The binder covers a patch of a type II toxin-antitoxin system PemK/MazF family toxin from Bacillaceae, where a loop runs into an acidic helix, with strand residues and another loop nearby. The binder is an antibody Fv. All structures and outcomes described here come from computation, and none has been checked by experiment.

Target sequence: MIKEKMTESMITSVLGTKRSCKRFMSPDKRVKLARDRANADQGEFFFAKAKMSNGDVIPRPVFIIGKNEDSNDTEDVIVCSCTKSPARTLYDVEVQLKKKTSVRTNKIYTIHRDQMVFKINHNLPDEVIDSIIEKATQSVQKDPR

Starting Fv: VH: QVQLQESGPGLVKPSETLSLTCTVSGFSVSSYSLHWVRQAPGKGLEWLGVITIKGNTRYNTPFTSRLTISVDTSKNQFSLKLSSVTAADTAVYYCARVSPSNSNHWGQGTLVTVSS VL: EIVLTQSPDFQSVTPKEKVTITCRASQSVQRLLHWYQQKPDQSPKLLIKHASTLESGIPSRFSGSGSGTDFTLTINSLEAEDAATYYCQQALTYPVTFGQGTKLEIK

Predicted complex (target, then binder):
């Protein structure tokens, strides 16, 4: 389902400024964003608004680990956070987007689809995408002891 | 059980188009990324390209102008076309499903000879 | 493009000996490096995935190690059936690349 409106905050974020007043995106851009949000599925990257521990809301990359498969659960997505900092833990997976990026596969949370600002295109092999998902699964897998 | 099988002409004339089909069973072509790899006689393995689950293609740099990989979901097949072939394109051609999660599957390979 | 360089190109080995094959990547591939075995007139067969994980059905005499740029395939006690050409392969970035191969023969 394509959403018909974008919030002013989302328009501001898409244009790369905190409070840019380009709130009247072209109809084509609004339709594309609504479609990308609705179709967002496992293995995709988005810039999304995330609430930092200090209360600031800053767009940052997220990786979608949740499946888009339940017609009764269409408003949220399950994601891993990403950072530009180097990988530090065994659950961090480094990838090359536009910049070197670490996917923190054990930093799992839910966001509303309206928090997604834009889809990040990439040329990562499917094997890399699969390895991120596998690592995230391992981070919450029952201890086999 | 998962199987992949290459088919096509074994002999292709220089300057013509090499065309191969990979027929798969035990899975849908639309559910996995599918690769073409070749091996010239006595030489190593050379990756040609991939068609992803979403239908996007990526080609190895030397082949970007000559290579087309496509899928036919109704026949559960995917295909390779390599235009303007020369003797350097003589090789065994493999189709493959490569997935670290789901084990690796290769076709048996088919020899294509480019000769007048 | 990530270049994979194997060493040695060729090795003739006595059965039951330990064999070590190396693969060096021109830049880090993390642990996304795989090892294949190819016998004459056959398709490549996956032995080891993600540097060190043994593929189902592969004998335990095969093992892999390494991360980043330096990787090793080890055959702990060589069997006659292990005579083959071995390739490393990375899939961290496109294009997917293979090492040049290591041909292993039995004395």
């Amino acid at each position: 389902m394509i959403k018909e409106k974008m919030t002013e905050s989302m328009i501001t974020s898409v244009l790369g400024t905190k409070r840019s007043c380009k709130r009247f995106m072209s109809p084509d851009k609004r339709v594309k964003l609504a479609r990308d949000r609705a179709n967002a599925d496992q293995g995709e990257f988005f810039f999304a608004k995330a609430k930092m521990s200090n209360g600031d809301v800053i767009p940052r990359p997220v990786f979608i680990i949740g499946k888009n498969e339940d017609s009764n659960d269409t408003e949220d997505v399950i994601v891993c956070s990403c950072t530009k900092s180097p990988a530090r833990t065994l659950y961090d997976v480094e990838v090359q987007l536009k910049k070197k990026t670490s996917v923190r596969t054990n930093k799992i949370y839910t966001i509303h689809r309206d928090q997604m600002v834009f889809k990040i295109n990439h040329n990562l092999p499917d094997e890399v995408i699969d390895s991120i998902i596998e690592k995230a699964t391992q981070s919450v897998q029952k201890d086999p002891r | 059980q998962v199987q992949l099988q290459e088919s096509g002409p074994g002999l292709v004339k220089p300057s013509e188009t090499l065309s191969l089909t990979c027929t798969v069973s035990g899975f849908s072509v639309s559910s996995y990324s599918l690769h073409w790899v070749r091996q010239a006689p006595g030489k190593g393995l050379e990756w040609l390209g991939v068609i992803t689950i979403k239908g996007n293609t990526r080609y190895n740099t030397p082949f970007t102008s000559r290579l087309t990989i496509s899928v036919d979901t109704s026949k559960n097949q995917f295909s390779l076309k390599l235009s303007s072939v020369t003797a350097a394109d003589t090789a065994v051609y493999y189709c493959a499903r490569v997935s670290p999660s789901n084990s690796n599957h290769w076709g048996q390979g088919t020899l294509v000879t480019v000769s007048s | 493009e990530i270049v994979l360089t194997q060493s040695p190109d060729f090795q003739s080995v006595t059965p039951k000996e330990k064999v070590t094959i190396t693969c060096r990547a021109s830049q880090s591939v993390q642990r996304l490096l795989h090892w294949y075995q190819q016998k004459p007139d056959q398709s490549p067969k996956l032995l080891i995935k993600h540097a060190s994980t043994l593929e189902s059905g592969i004998p335990s005499r095969f093992s892999g190690s390494g991360s980043g740029t330096d990787f090793t395939l080890t055959i702990n006690s060589l069997e006659a059936e292990d005579a083959a050409t071995y390739y490393c392969q990375q899939a961290l970035t496109y294009p997917v690349t293979f090492g040049q191969g290591t041909k292993l023969e039995i004395k």

The prefixes H: and L: mark the binder's heavy and light chains, and residues without a prefix belong to the target. Numbering is sequential along each chain. Every variant is made from, and compared with, the parent sequence, meaning the best design up to that point.

What does H:R58G do, given that this CDR-H2 arginine hydrogen-bonds to the target's Asn123?

The variant ranks about the same, and the parent sequence stays. Glycine makes no lasting contact with the target, which suggests that the arginine brings little net benefit.

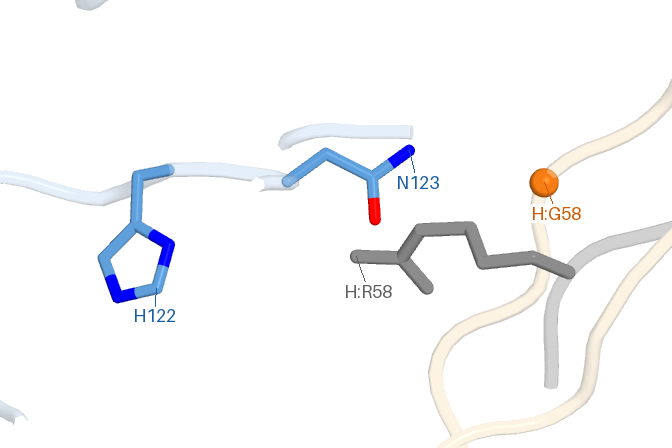
H:R58G is shown near His122 and Asn123, with the old side chain in gray, the new residue in orange and target residues in blue. Dashes in these pictures mark polar contacts in a single prediction; the discussion ignores those that don't recur across predictions.

H:Lys54, also in CDR-H2, forms a salt bridge with Glu44. How does H:K54N fare?

It is a poorer predicted binder. The model cannot place it reliably, so its contacts are unknown. Neutral asparagine cannot form the salt bridge, which may matter in this parent sequence.

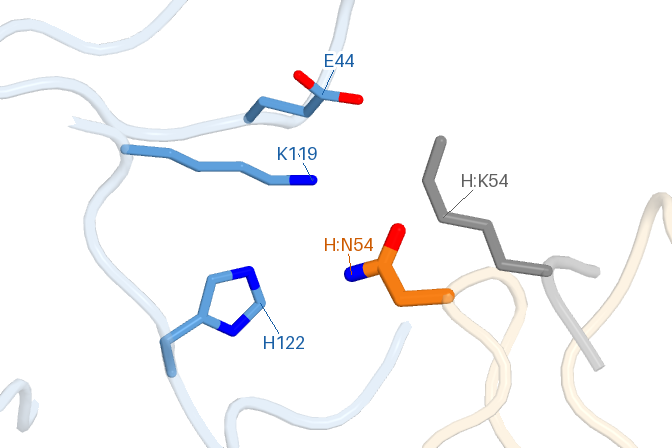
H:K54N is shown with the target's Glu44, Lys119 and His122.

What happens when H:T52L is paired with L:L32Q? In CDR-H2, H:Thr52 grazes Asp126, while L:Leu32 in CDR-L1 rests against Val128.

The pair ranks far lower, and no dependable binding geometry emerges. Leucine may crowd the aspartate, and polar glutamine may suit the hydrophobic valine poorly, but the two effects cannot be separated.

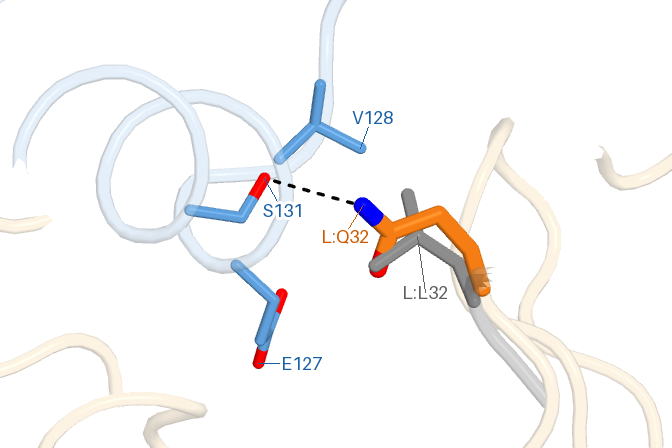
L:L32Q is shown beside the target's Glu127, Val128 and Ser131.

And H:T52M alone, replacing the threonine that brushes Asp126?

This ranks lower than the parent sequence. Its placement is uncertain, but methionine, like leucine, is larger and less polar than threonine, and probably fits badly beside a carboxylate.

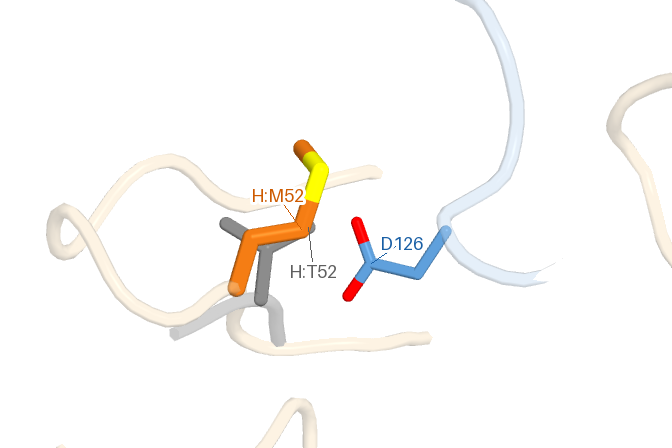
H:T52M is shown next to the target's Asp126.

L:Val96 in CDR-L3 has no consistent contact with the target. What comes of L:V96L?

The result is a better predicted binder, which becomes the parent sequence. Leucine lies against Pro125, although H:Ser33 loses its packing against Asp126. The extra carbon seems to give a hydrophobic side chain enough reach to meet the proline ring.

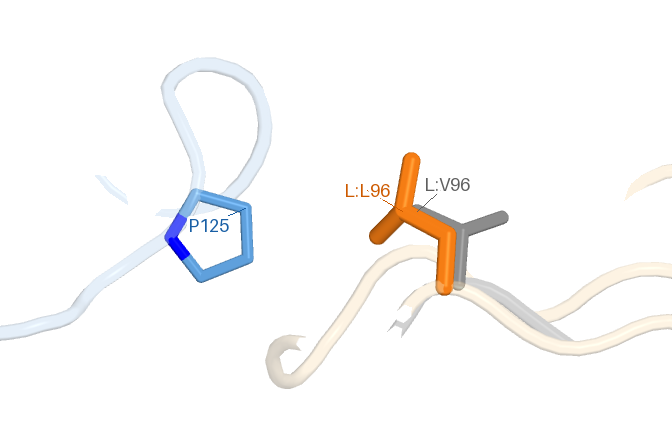
L:V96L is shown with the target's Pro125.

With that leucine now against Pro125, how does L:L96Y compare?

Tyrosine ranks lower, so leucine stays. The modelled complex is too uncertain to read, but a bulky ring with a hydroxyl may be more than this space accepts.

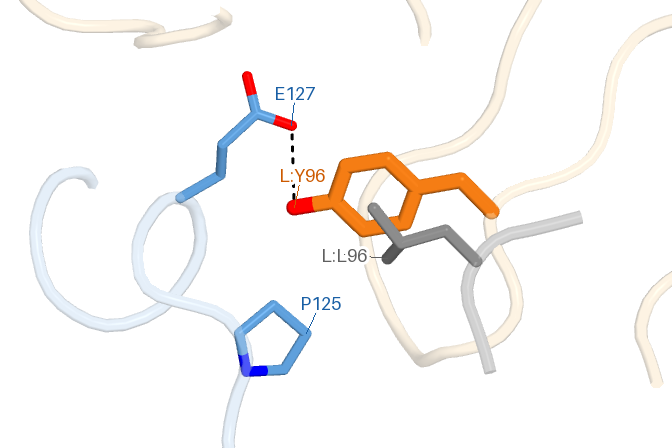
L:L96Y is shown near the target's Pro125 and Glu127.

What if L:L32D replaces the leucine that leans on Val128?

This is a far poorer predicted binder, with no trustworthy placement. Aspartate would put a negative charge beside a hydrophobic valine and the acidic Glu127. A preference for nonpolar side chains here would also fit the variant containing glutamine.

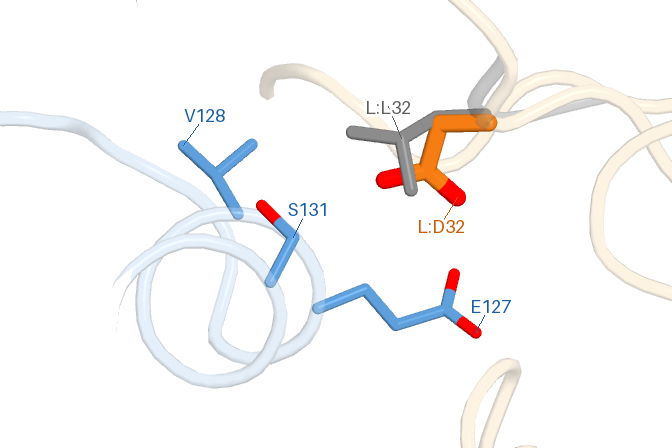
L:L32D is overlaid on the parent sequence's pose, with the target's Glu127, Val128 and Ser131.

L:Ala91 in CDR-L3 sits against Glu127. What is the effect of L:A91N?

The variant ranks lower. Asparagine keeps the packing and adds a hydrogen bond to Glu127, so the contacts do not explain the drop. Fitting in a larger group and stripping away its water may cost more than the bond returns.

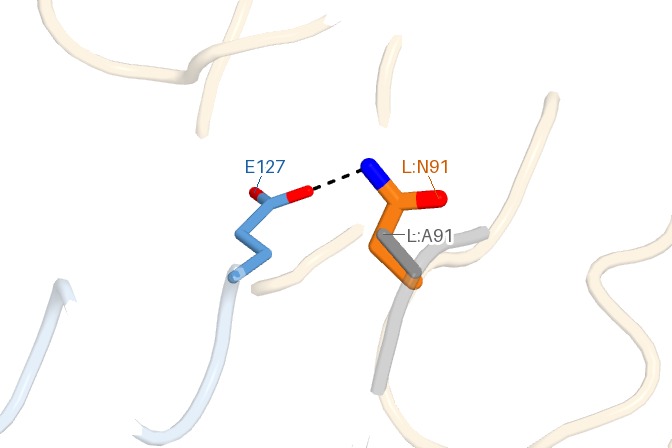
L:A91N is shown with the target's Glu127.

How do L:Y94S and L:L96I fare together? In CDR-L3, L:Tyr94 lies over Asn123 and Pro125, and L:Leu96 also meets Pro125.

They rank far lower. The model settles on no clear arrangement. Serine lacks the broad aromatic face and isoleucine branches differently from leucine, so the cover over Pro125 probably suffers, though neither edit can be blamed individually.

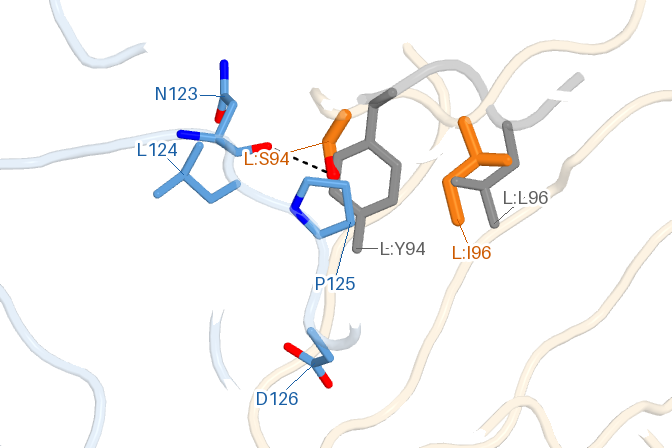
L:Y94S and L:L96I are shown with the target's Asn123, Leu124, Pro125 and Asp126.

What about L:L32F with L:L92Y? L:Leu32 contacts Val128, while L:Leu92 in CDR-L3 only skims Pro125 and Val128.

This variant ranks higher, and both edits enter the parent sequence. L:Phe32 spreads across Glu127, Val128 and Ser131 on the helix, and L:Tyr92 hydrogen-bonds to the backbone of Glu94 in a strand. Wider packing, the new bond or both could account for the gain.

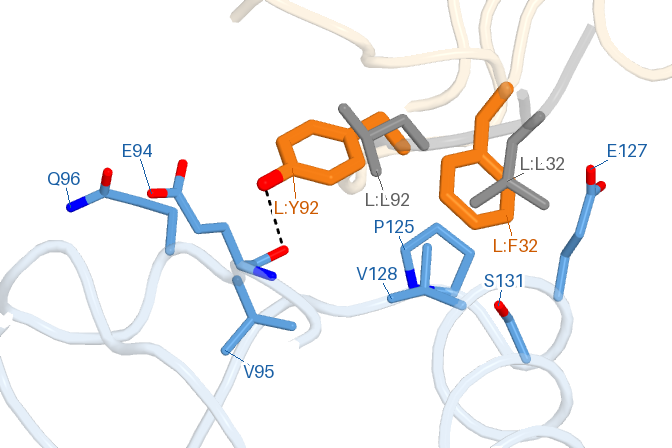
L:L32F and L:L92Y are shown with target residues including Glu94, Glu127, Val128 and Ser131.

H:Arg58 now hydrogen-bonds to Asn123 and the His122 backbone, and L:Tyr92 to the Glu94 backbone. What follows from H:R58T plus L:Y92F?

The ranking is essentially unchanged, and neither edit is kept. Threonine retains a bond to Asn123, while phenylalanine has only glancing contact with Glu94, Pro125 and Val128. L:Thr93 and L:Tyr94 lose their hydrogen bonds to Asn123. The hydroxyl of L:Tyr92 may be dispensable, unless one edit offsets the other.

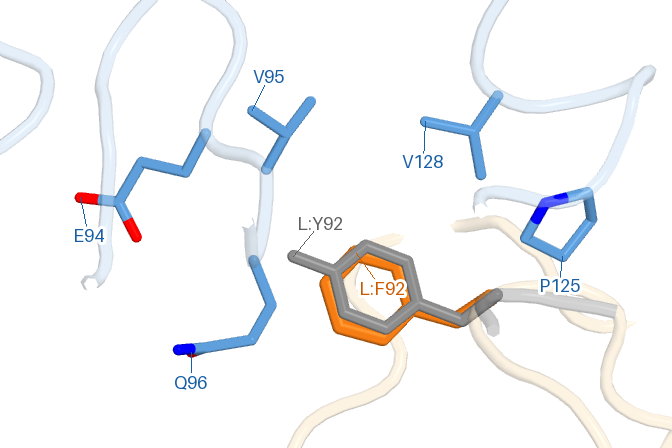
L:Y92F is shown with the target's Glu94, Val95, Gln96, Pro125 and Val128.

In the current parent sequence, H:Lys54 just reaches Gln42. Where does H:K54S rank?

It comes out about level and is not carried forward. Serine finds no regular partner. Elsewhere, H:Thr52 settles against Asp126 and L:Tyr92 loses its bond to Glu94. Unlike in the asparagine variant, the lysine being replaced has no modelled salt bridge, which may explain the different outcome.

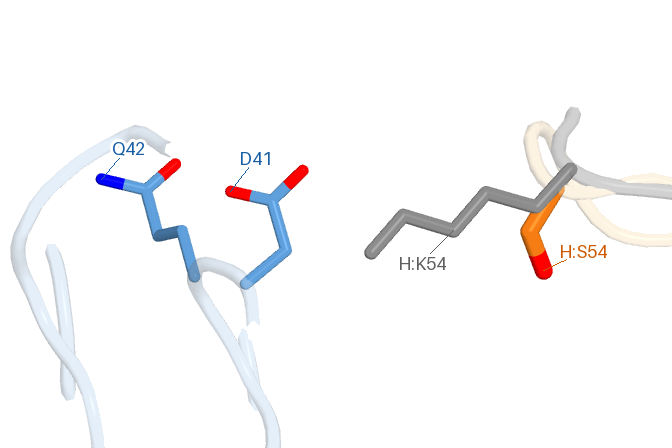
H:K54S is shown near the target's Asp41 and Gln42.

What does H:R58D do by reversing the charge of the residue bonded to Asn123 and the His122 backbone?

It gives a better predicted binder and the new parent sequence. Aspartate hydrogen-bonds to Asn123, the H:Thr57 backbone now does too, and L:Tyr92 gains contact with Val95. The bonds from L:Thr93 and L:Tyr94 to Asn123 disappear. Since the glycine and threonine variants make little difference, removing arginine seems insufficient, and a short, strong hydrogen-bond acceptor may particularly suit the amide of Asn123.

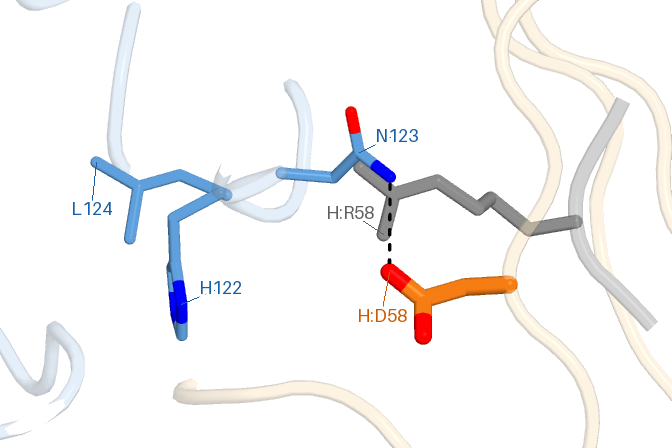
H:R58D is shown with the target's His122, Asn123 and Leu124.

L:Tyr92 bonds to the Glu94 backbone and lies along Val95 and Gln96, while L:Leu96 now contacts Pro125 only lightly. How does L:Y92G with L:L96V compare?

It ranks far lower, leaving the parent sequence in place. Glycine scarcely reaches Pro125 and Val128, valine has no persistent contact, and L:Ala91 loses its packing against Glu127. H:Lys54 gains a salt bridge to Glu44 and L:Gln30 comes to rest against Glu94, apparently without compensating. Losing the ring probably hurts, but the earlier comparison of valine with leucine suggests that both edits may contribute.

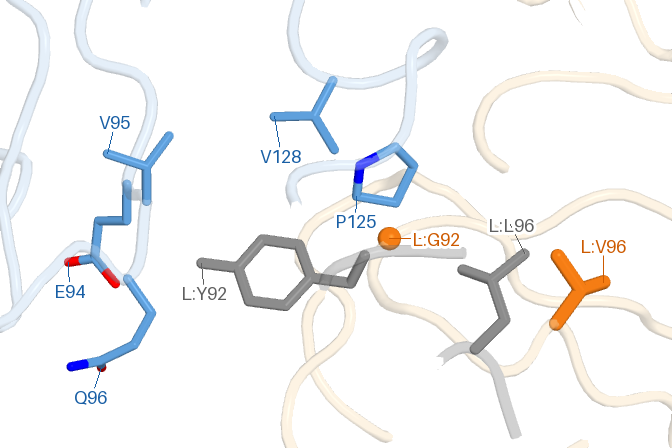
L:Y92G and L:L96V are shown with the target's Glu94, Val95, Gln96, Pro125 and Val128.

The best design overall carries H:R58D, L:L32F, L:L92Y and L:V96L. It ranks far higher than the start, and its interface is predicted with confidence.

Final Fv: VH: QVQLQESGPGLVKPSETLSLTCTVSGFSVSSYSLHWVRQAPGKGLEWLGVITIKGNTDYNTPFTSRLTISVDTSKNQFSLKLSSVTAADTAVYYCARVSPSNSNHWGQGTLVTVSS VL: EIVLTQSPDFQSVTPKEKVTITCRASQSVQRFLHWYQQKPDQSPKLLIKHASTLESGIPSRFSGSGSGTDFTLTINSLEAEDAATYYCQQAYTYPLTFGQGTKLEIK

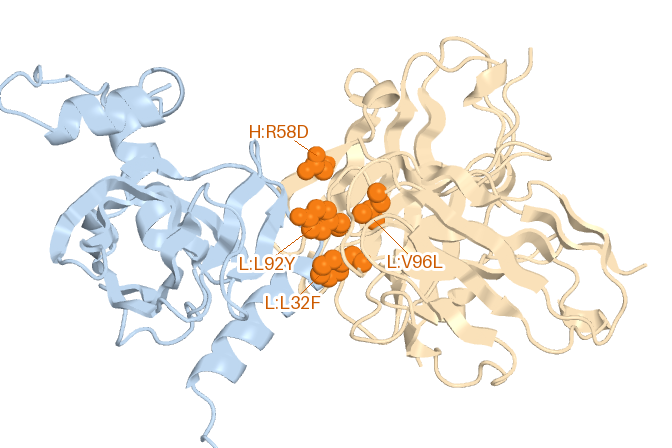
The whole final complex is shown with the target in pale blue, the binder in pale orange and the side chains that differ from the start as orange spheres.

What does this target want from a binder?

The predictions favor broad, largely nonpolar contacts from the light chain: L:Phe32 on the helix around Val128, an aromatic ring such as L:Tyr92 along Glu94 to Gln96, and L:Tyr94 over Asn123 to Pro125, with medium-sized L:Leu96 nearby. The support for those rings comes from paired edits, so their individual shares are uncertain. Small L:Ala91 is preferred against Glu127, and H:Asp58 as a partner for Asn123.

Polar contacts complete the final model. H:Ser33 bonds to Asp126, L:His34 to Glu127, H:Ser101 to Asp130 and L:Gln30 to the Glu94 backbone, though no variant probes these positions. H:Lys54 pairs with Asp41, but its partner shifts between designs.

The predictions argue against a polar or acidic replacement for L:Phe32, a long hydrophobic one for H:Thr52, asparagine for L:Ala91 or H:Lys54, tyrosine or valine for L:Leu96, and cutting the CDR-L3 tyrosines down to small residues.